# Exploring changes to a minibinder against a HEAT repeat protein

The target was a HEAT repeat domain-containing protein from Methanofollis.

Target sequence: MHHFEDKTVFQLYLSAKNDTEPMVNDIQRDAVDLLGIMAQKGNAEAYDALNALADAPMIHPLLREQIRQTARIAPPATK

Starting binder sequence: SDAQENELMREFLEKYFGSDDPEEIKEARELAALLAFLRGMKSKSPKKKKRYMEITRKAMRGDEKALEEFMKELKEIYKKNN

Structure prediction before any mutation:
């Protein structure tokens, strides 16, 4: 399991990863979108969290596609 | 966690009420959406959790009225805590 030092990133990561239901819910989608916003602003851990989620084995395919699109649009900043 | 929320609220207030820069105002709106999400995830009351998660969704979809109302709420919460 990935651990992030930014507690906000870690909470968003866990929210997006945690799926106790068979379908993607709005909380997961919002968490992915917020990670994307943080990554676009240069947060390297948010970008890393998106990539970790995209590669996670139990992510719903529709959420995985959203994660990959979000990561593609929000490349890492040098800082 | 409560210290992290307070720090984000301080940053939000500085950007929203202390600046006329459109880019800083945009950042303040994004901070408000993040704050709504975090409050929703921390809420023990199902009613409050549902409300904050709904505010988060509306903010992410560009509902300026819902976001503005929440931003006024954040100002009051910060004043009460400080």
């Amino acid at each position: 399991m990935h651990h992030f030092e930014d507690k906000t990133v870690f909470q968003l990561y866990l929210s997006a990863k945690n799926d106790t239901e068979p379908m993607v819910n709005d909380i997961q989608r919002d968490a992915v979108d917020l990670l994307g916003i943080m990554a676009q602003k240069g947060n390297a851990e948010a970008y890393d969290a998106l990539n970790a989620l995209a590669d996670a084995p139990m992510i719903h395919p529709l959420l995985r596609e959203q994660i990959r699109q979000t990561a593609r649009i929000a490349p890492p900043a040098t800082k | 966690s409560d210290a992290q929320e307070n720090e984000l609220m301080r940053e939000f207030l500085e950007k929203y009420f202390g600046s006329d820069d459109p880019e800083e105002i945009k950042e303040a709106r994004e901070l408000a959406a993040l704050l709504a999400f975090l409050r929703g995830m921390k809420s023990k009351s199902p009613k409050k959790k549902k409300r904050y998660m709904e505010i988060t969704r509306k903010a992410m979809r560009g509902d300026e009225k819902a976001l503005e109302e929440f931003m006024k709420e954040l100002k009051e919460i910060y004043k009460k805590n400080n």

All structures and outcomes here were predicted by computer, and none was measured in an assay.

## 1. L8M

For binding to the target, L8M was predicted to be beneficial, and it was carried forward. In the binder's first helix, leucine and methionine alike only grazed target T8. Nearby, binder Q4 gained hydrogen bonds to target D6 and the backbone of T8, while binder L34 lost its packing against target T8 and L12. The benefit may therefore have come from a shift in how the binder sat.

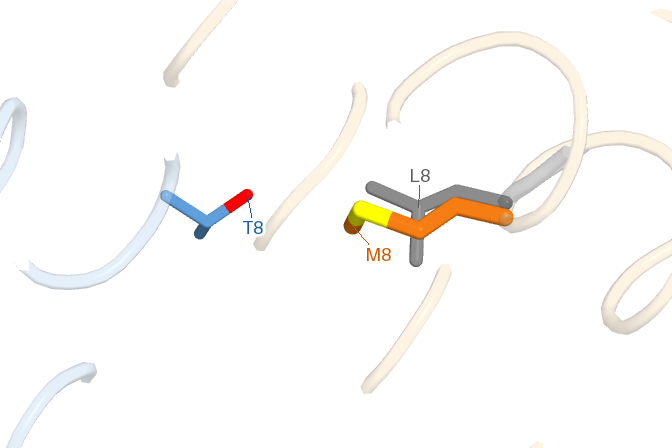
L8M beside target T8, with the old side chain in gray, the new one in orange and the target in blue. Throughout, dashed lines are the polar contacts of just the one model drawn; a bond that most other predictions lack is treated as absent in the text.

## 2. L34I and M60K

With L34I and M60K together, predicted affinity rose above that of the best design so far, and both were kept. In helix 2, the old leucine had touched target L34 and M38, whereas isoleucine touched only M38. In helix 3, lysine exchanged methionine's contact with target L34 for salt bridges to target D30 and D33. A positive charge suited that acidic pair, although this mutant could not separate the effects of the two changes.

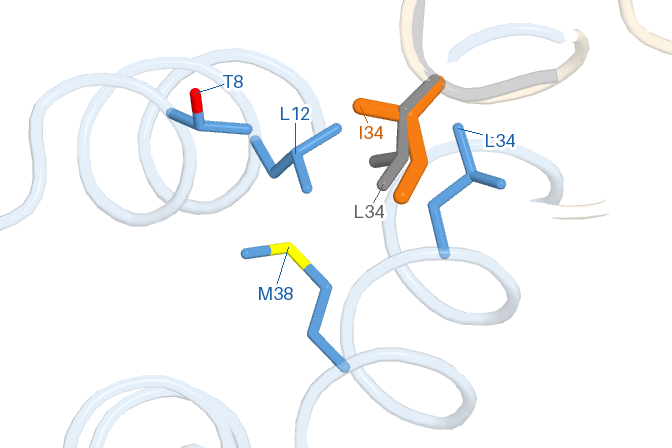
L34I with target T8, L12, L34 and M38.

## 3. Q4E

Within the binder, the Q4E change decreased predicted affinity for the target, so glutamine stayed. Its hydrogen bonds to target D6 and T8 disappeared, and glutamate rested against target K7 with its negative charge near D6. Unlike an amide, a carboxylate cannot donate a hydrogen bond, and repulsion probably added to the cost.

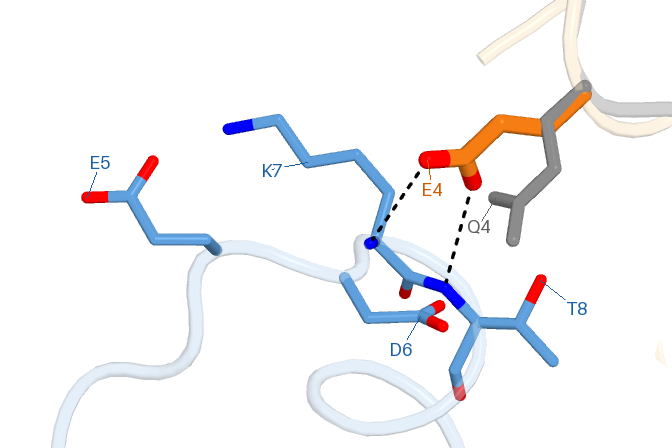
Q4E with target E5, D6, K7 and T8.

## 4. I34M

I34M was predicted to be strongly detrimental to binding and was dropped. Isoleucine had packed against target M38, but the mutant could not be placed reliably on the target. A compact, branched side chain may have fitted better here than a long, flexible one.

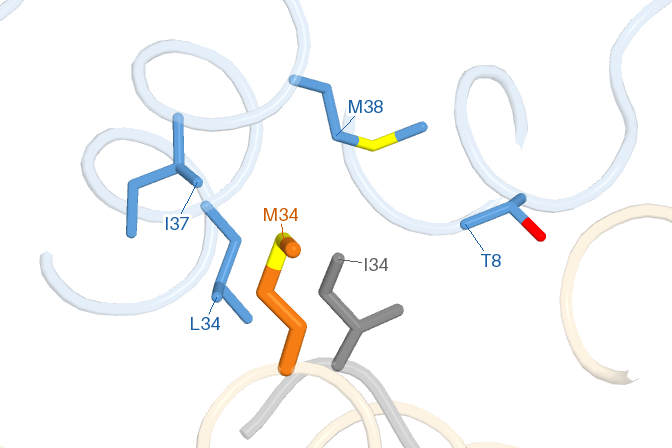
I34M with target T8, L34, I37 and M38.

## 5. L38H

The L38H mutant's computed affinity sank far below that of the best design so far. Leucine in helix 2 had lain against target T8 and Q11, and with histidine no dependable binding arrangement emerged. A polar ring was perhaps a poor substitute for leucine's nonpolar surface.

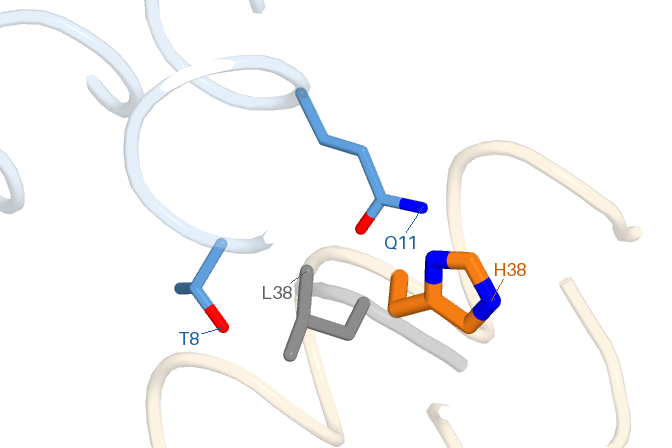
L38H beside target T8 and Q11.

## 6. E27L and R57A

Together, E27L and R57A greatly decreased predicted affinity. Binder E27 in helix 2 had only brushed target K41, as had R57 in helix 3 with target D26 and D30. The mutant's placement was uncertain. Both changes removed a charge that complemented the nearby target surface, so longer-range attraction may have mattered, but neither could be blamed alone.

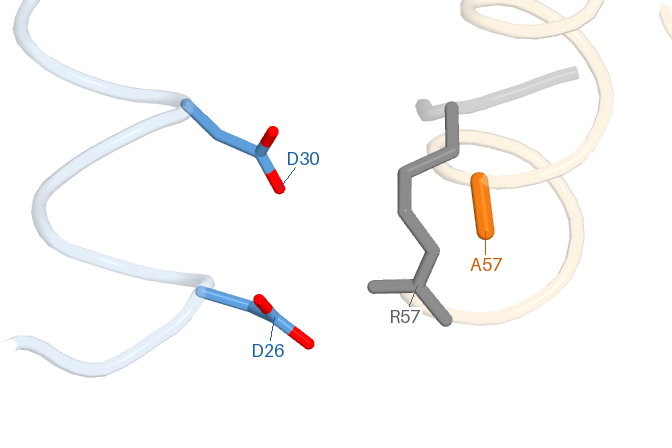
R57A near target D26 and D30, with the mutant overlaid on the earlier design's pose.

## 7. K60S

For modelled binding, K60S was highly detrimental. Lysine had bridged target D30 and D33, whereas the serine mutant yielded no trustworthy complex. Serine presumably offered neither lysine's charge nor the reach of the methionine that first occupied this position.

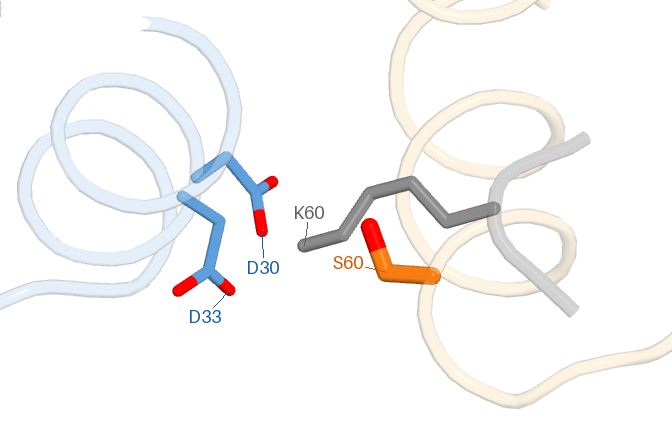
K60S with target D30 and D33.

## 8. M53W

The M53W mutant's predicted affinity fell below that of the best design so far. Methionine in helix 3 had made only glancing contact with target I27 and D30. Tryptophan packed against I27, but binder M41 lost its own contact with that residue, suggesting that the large ring displaced a useful neighbor.

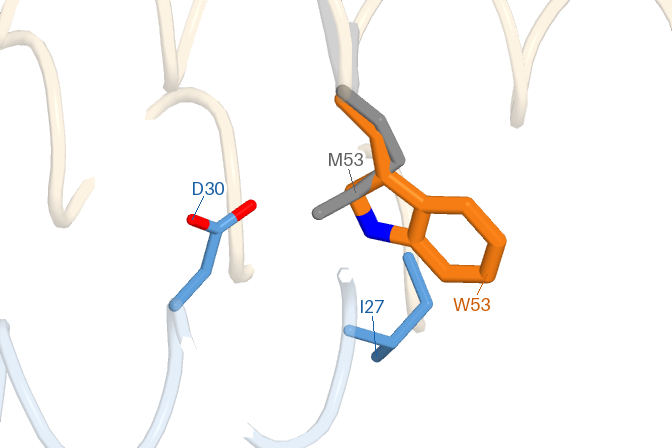
M53W beside target I27 and D30.

## 9. Q4K and E30Y

Combining Q4K with E30Y sharply lowered computed affinity. Lysine formed a salt bridge with target D6 in place of glutamine's hydrogen bonds to target D6 and T8. In helix 2, tyrosine preserved glutamate's packing against target I37 but lost the salt bridge to target K41. The new charge pair evidently did not make up for the losses, and either change or both could have been responsible.

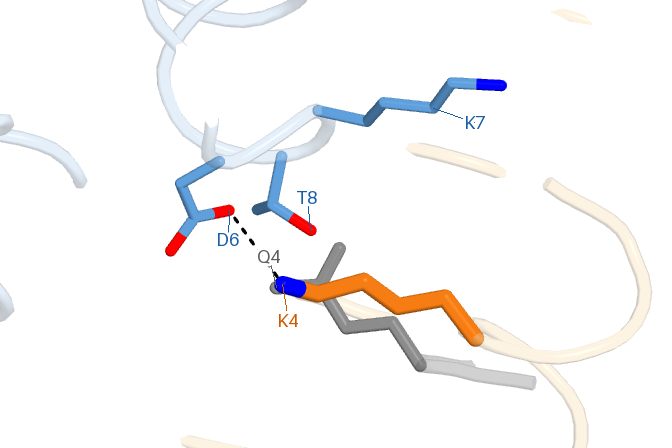
Q4K with target D6, K7 and T8.

## 10. F12A

F12A was predicted to benefit binding, and it joined L8M, L34I and M60K. Neither phenylalanine nor alanine at this helix 1 position touched the target consistently, although binder T56 regained a contact with target D30. The effect was probably indirect, and the contacts did not reveal its mechanism.

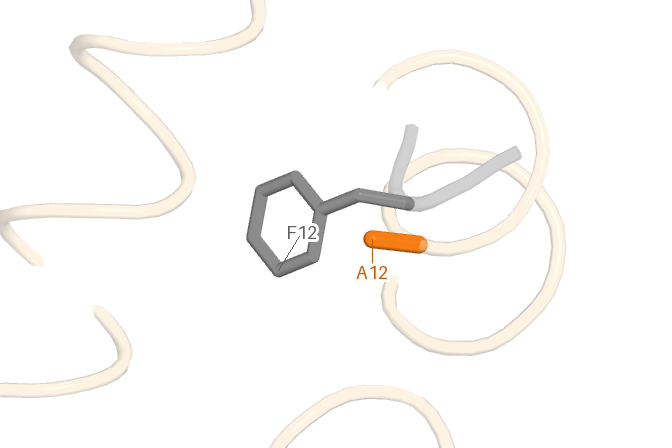
F12A, with no target residue near enough to be drawn.

## 11. A33V

With A33V, expected affinity dropped below that of the best design so far. Alanine in helix 2 had scarcely reached target L34. Valine packed against it, but binder T56 lost contact with target D30. The extra bulk may have nudged the surfaces apart, and valine is also less suited to a helix than alanine.

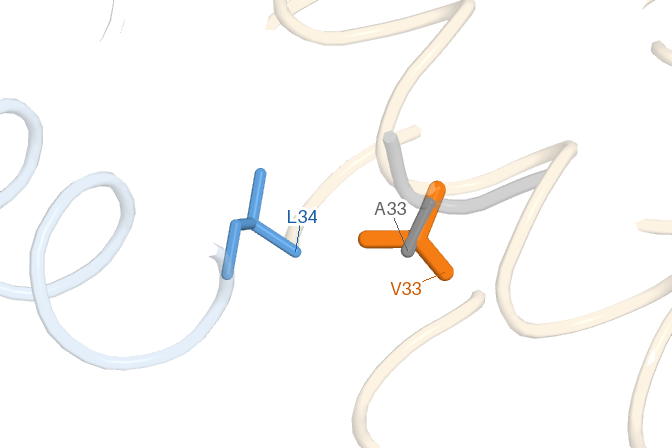
A33V beside target L34.

## 12. E54K

The E54K change left predicted affinity about the same and was not kept. Neither side chain at this helix 3 position made lasting contact with the target, which likely explained why even a charge reversal was tolerated.

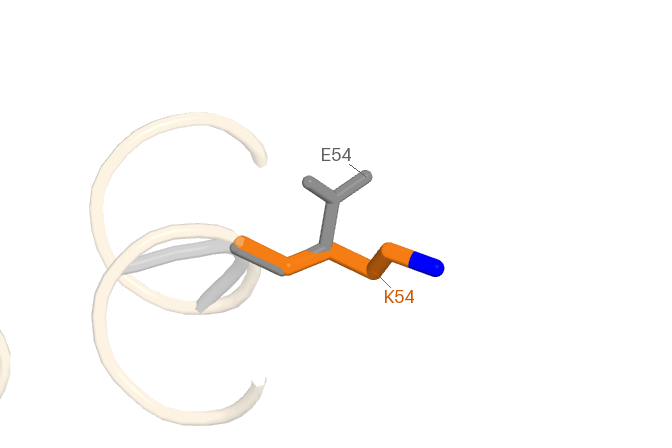
E54K, with no target residue close enough to show.

## 13. T56V

For predicted binding, T56V was roughly neutral, and threonine stayed. Both of these similarly shaped side chains reached from helix 3 to rest against target D30, suggesting that shape mattered more here than threonine's hydroxyl group.

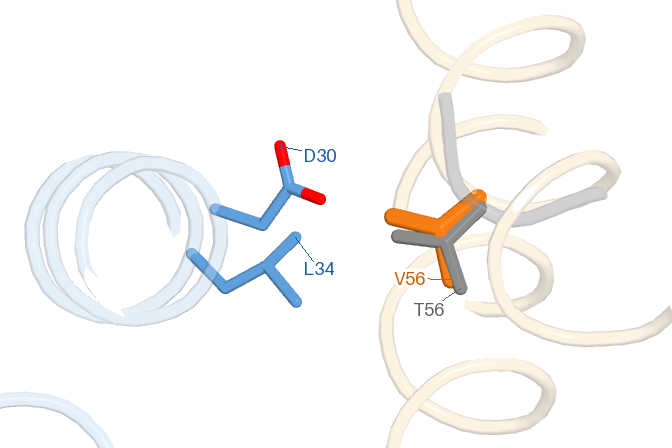
T56V with target D30 and L34.

## 14. I34M in the design carrying F12A

When I34M was tried again with F12A present, modelled affinity sank below that of the best design so far. Isoleucine had contacted target L34 and M38, while methionine contacted target I37 and M38. Packing was also lost between binder E30 and target K41, and between binder T56 and target D30. The longer side chain seemed to unsettle the surrounding interface, consistent with its earlier result.

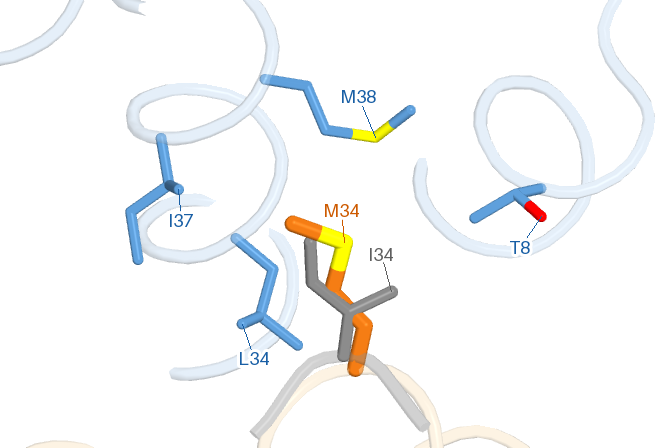
I34M amid target T8, L34, I37 and M38.

## 15. A33S and T56K

The paired changes A33S and T56K greatly reduced predicted affinity. Alanine had sat just within reach of target L34 and threonine against target D30, but the mutant had no reliable docking position. Serine may have been too polar beside leucine, or lysine too long despite the acid nearby. Their separate effects remained unknown.

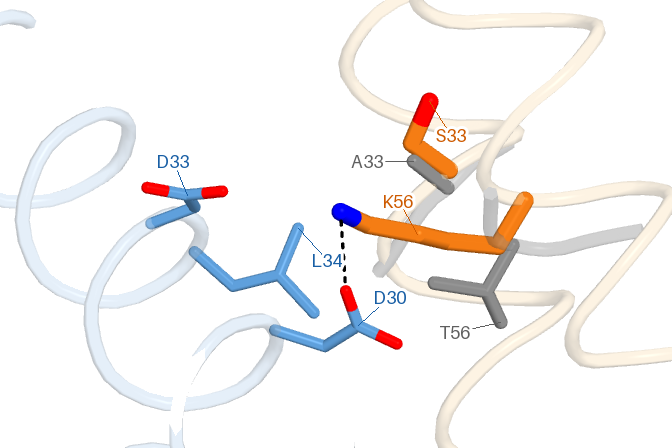
A33S and T56K with target D30, D33 and L34.

## 16. F37M

F37M was computed to be very detrimental to binding. Phenylalanine in helix 2 had nestled among target L12, S15, I27, D30, A31 and L34. Methionine retained all of these but S15, and binder M41 lost contact with target I27. Although it touched much the same residues, a flexible chain probably filled this largely nonpolar pocket less well than a flat ring.

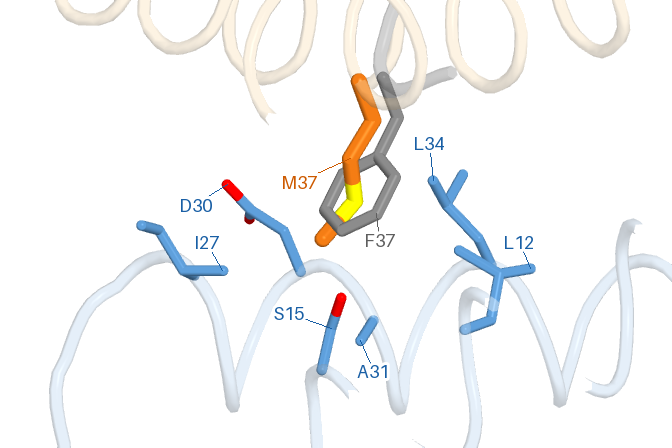
F37M among target L12, S15, I27, D30, A31 and L34.

## 17. F37W

The F37W mutant's predicted affinity fell far below that of the best design so far. Tryptophan kept target L12, S15 and L34 and reached Q11, but gave up I27, D30 and A31. Binder I34 also came away from target L34 and M38, and binder L38 from target Q11. The larger ring apparently could not sit where phenylalanine had.

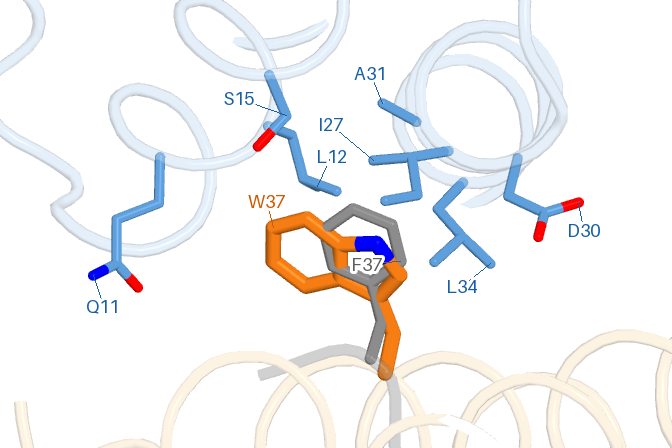
F37W among target Q11, L12, S15, I27, D30, A31 and L34.

## 18. S1W

At the binder's N terminus, S1W greatly decreased predicted affinity. Serine in this loop had touched target K7, whereas tryptophan found no stable partner, and binder T56 lost contact with target D30. These modest differences did not fully explain so large a drop.

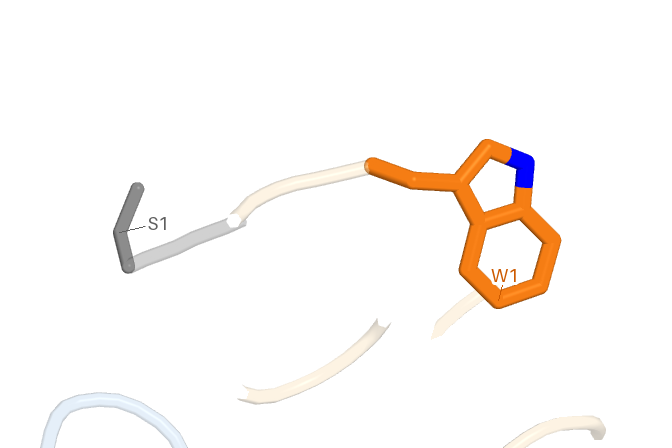
S1W, with the old binder overlaid on the new pose and no target residue close enough to draw.

## The final design

The best design overall came from mutant 10 and carried L8M, F12A, L34I and M60K. It was predicted to bind far better than the starting binder, with a confidently modelled interface.

Final binder sequence: SDAQENEMMREALEKYFGSDDPEEIKEARELAAILAFLRGMKSKSPKKKKRYMEITRKAKRGDEKALEEFMKELKEIYKKNN

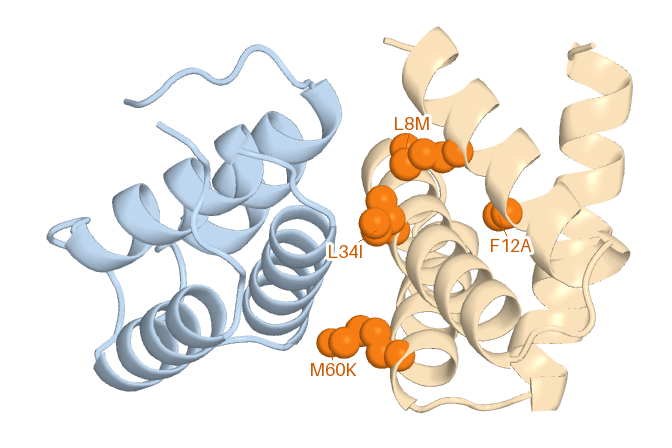
The final complex, with the target in pale blue, the binder in pale orange and side chains that differ from the start as orange spheres.

## What this target wanted from a binder

The predictions favored a nonpolar center on binder helix 2: phenylalanine at 37 in the pocket lined by target L12, I27, A31 and L34, isoleucine at 34 against target L34 and M38, and leucine at 38 against target T8 and Q11. Beside these, binder M41 lay against target Q11 and I27, and a small alanine suited position 33.

Around that center they favored matched polar groups: glutamine at 4 to hydrogen-bond with target D6 and T8, glutamate at 30 beside target K41, and lysine at 60 bridging target D30 and D33. Threonine and valine served about equally at 56. On helix 1, methionine at 8 and alanine at 12 were preferred, probably for indirect reasons.

The predictions disfavored extra bulk at binder positions 1, 33, 37 and 53, methionine at 34 or 37, histidine at 38, serine at 60, a negative charge beside target D6, and the joint removal of binder E27 and R57. A new contact often failed to help when it came at the cost of an existing one.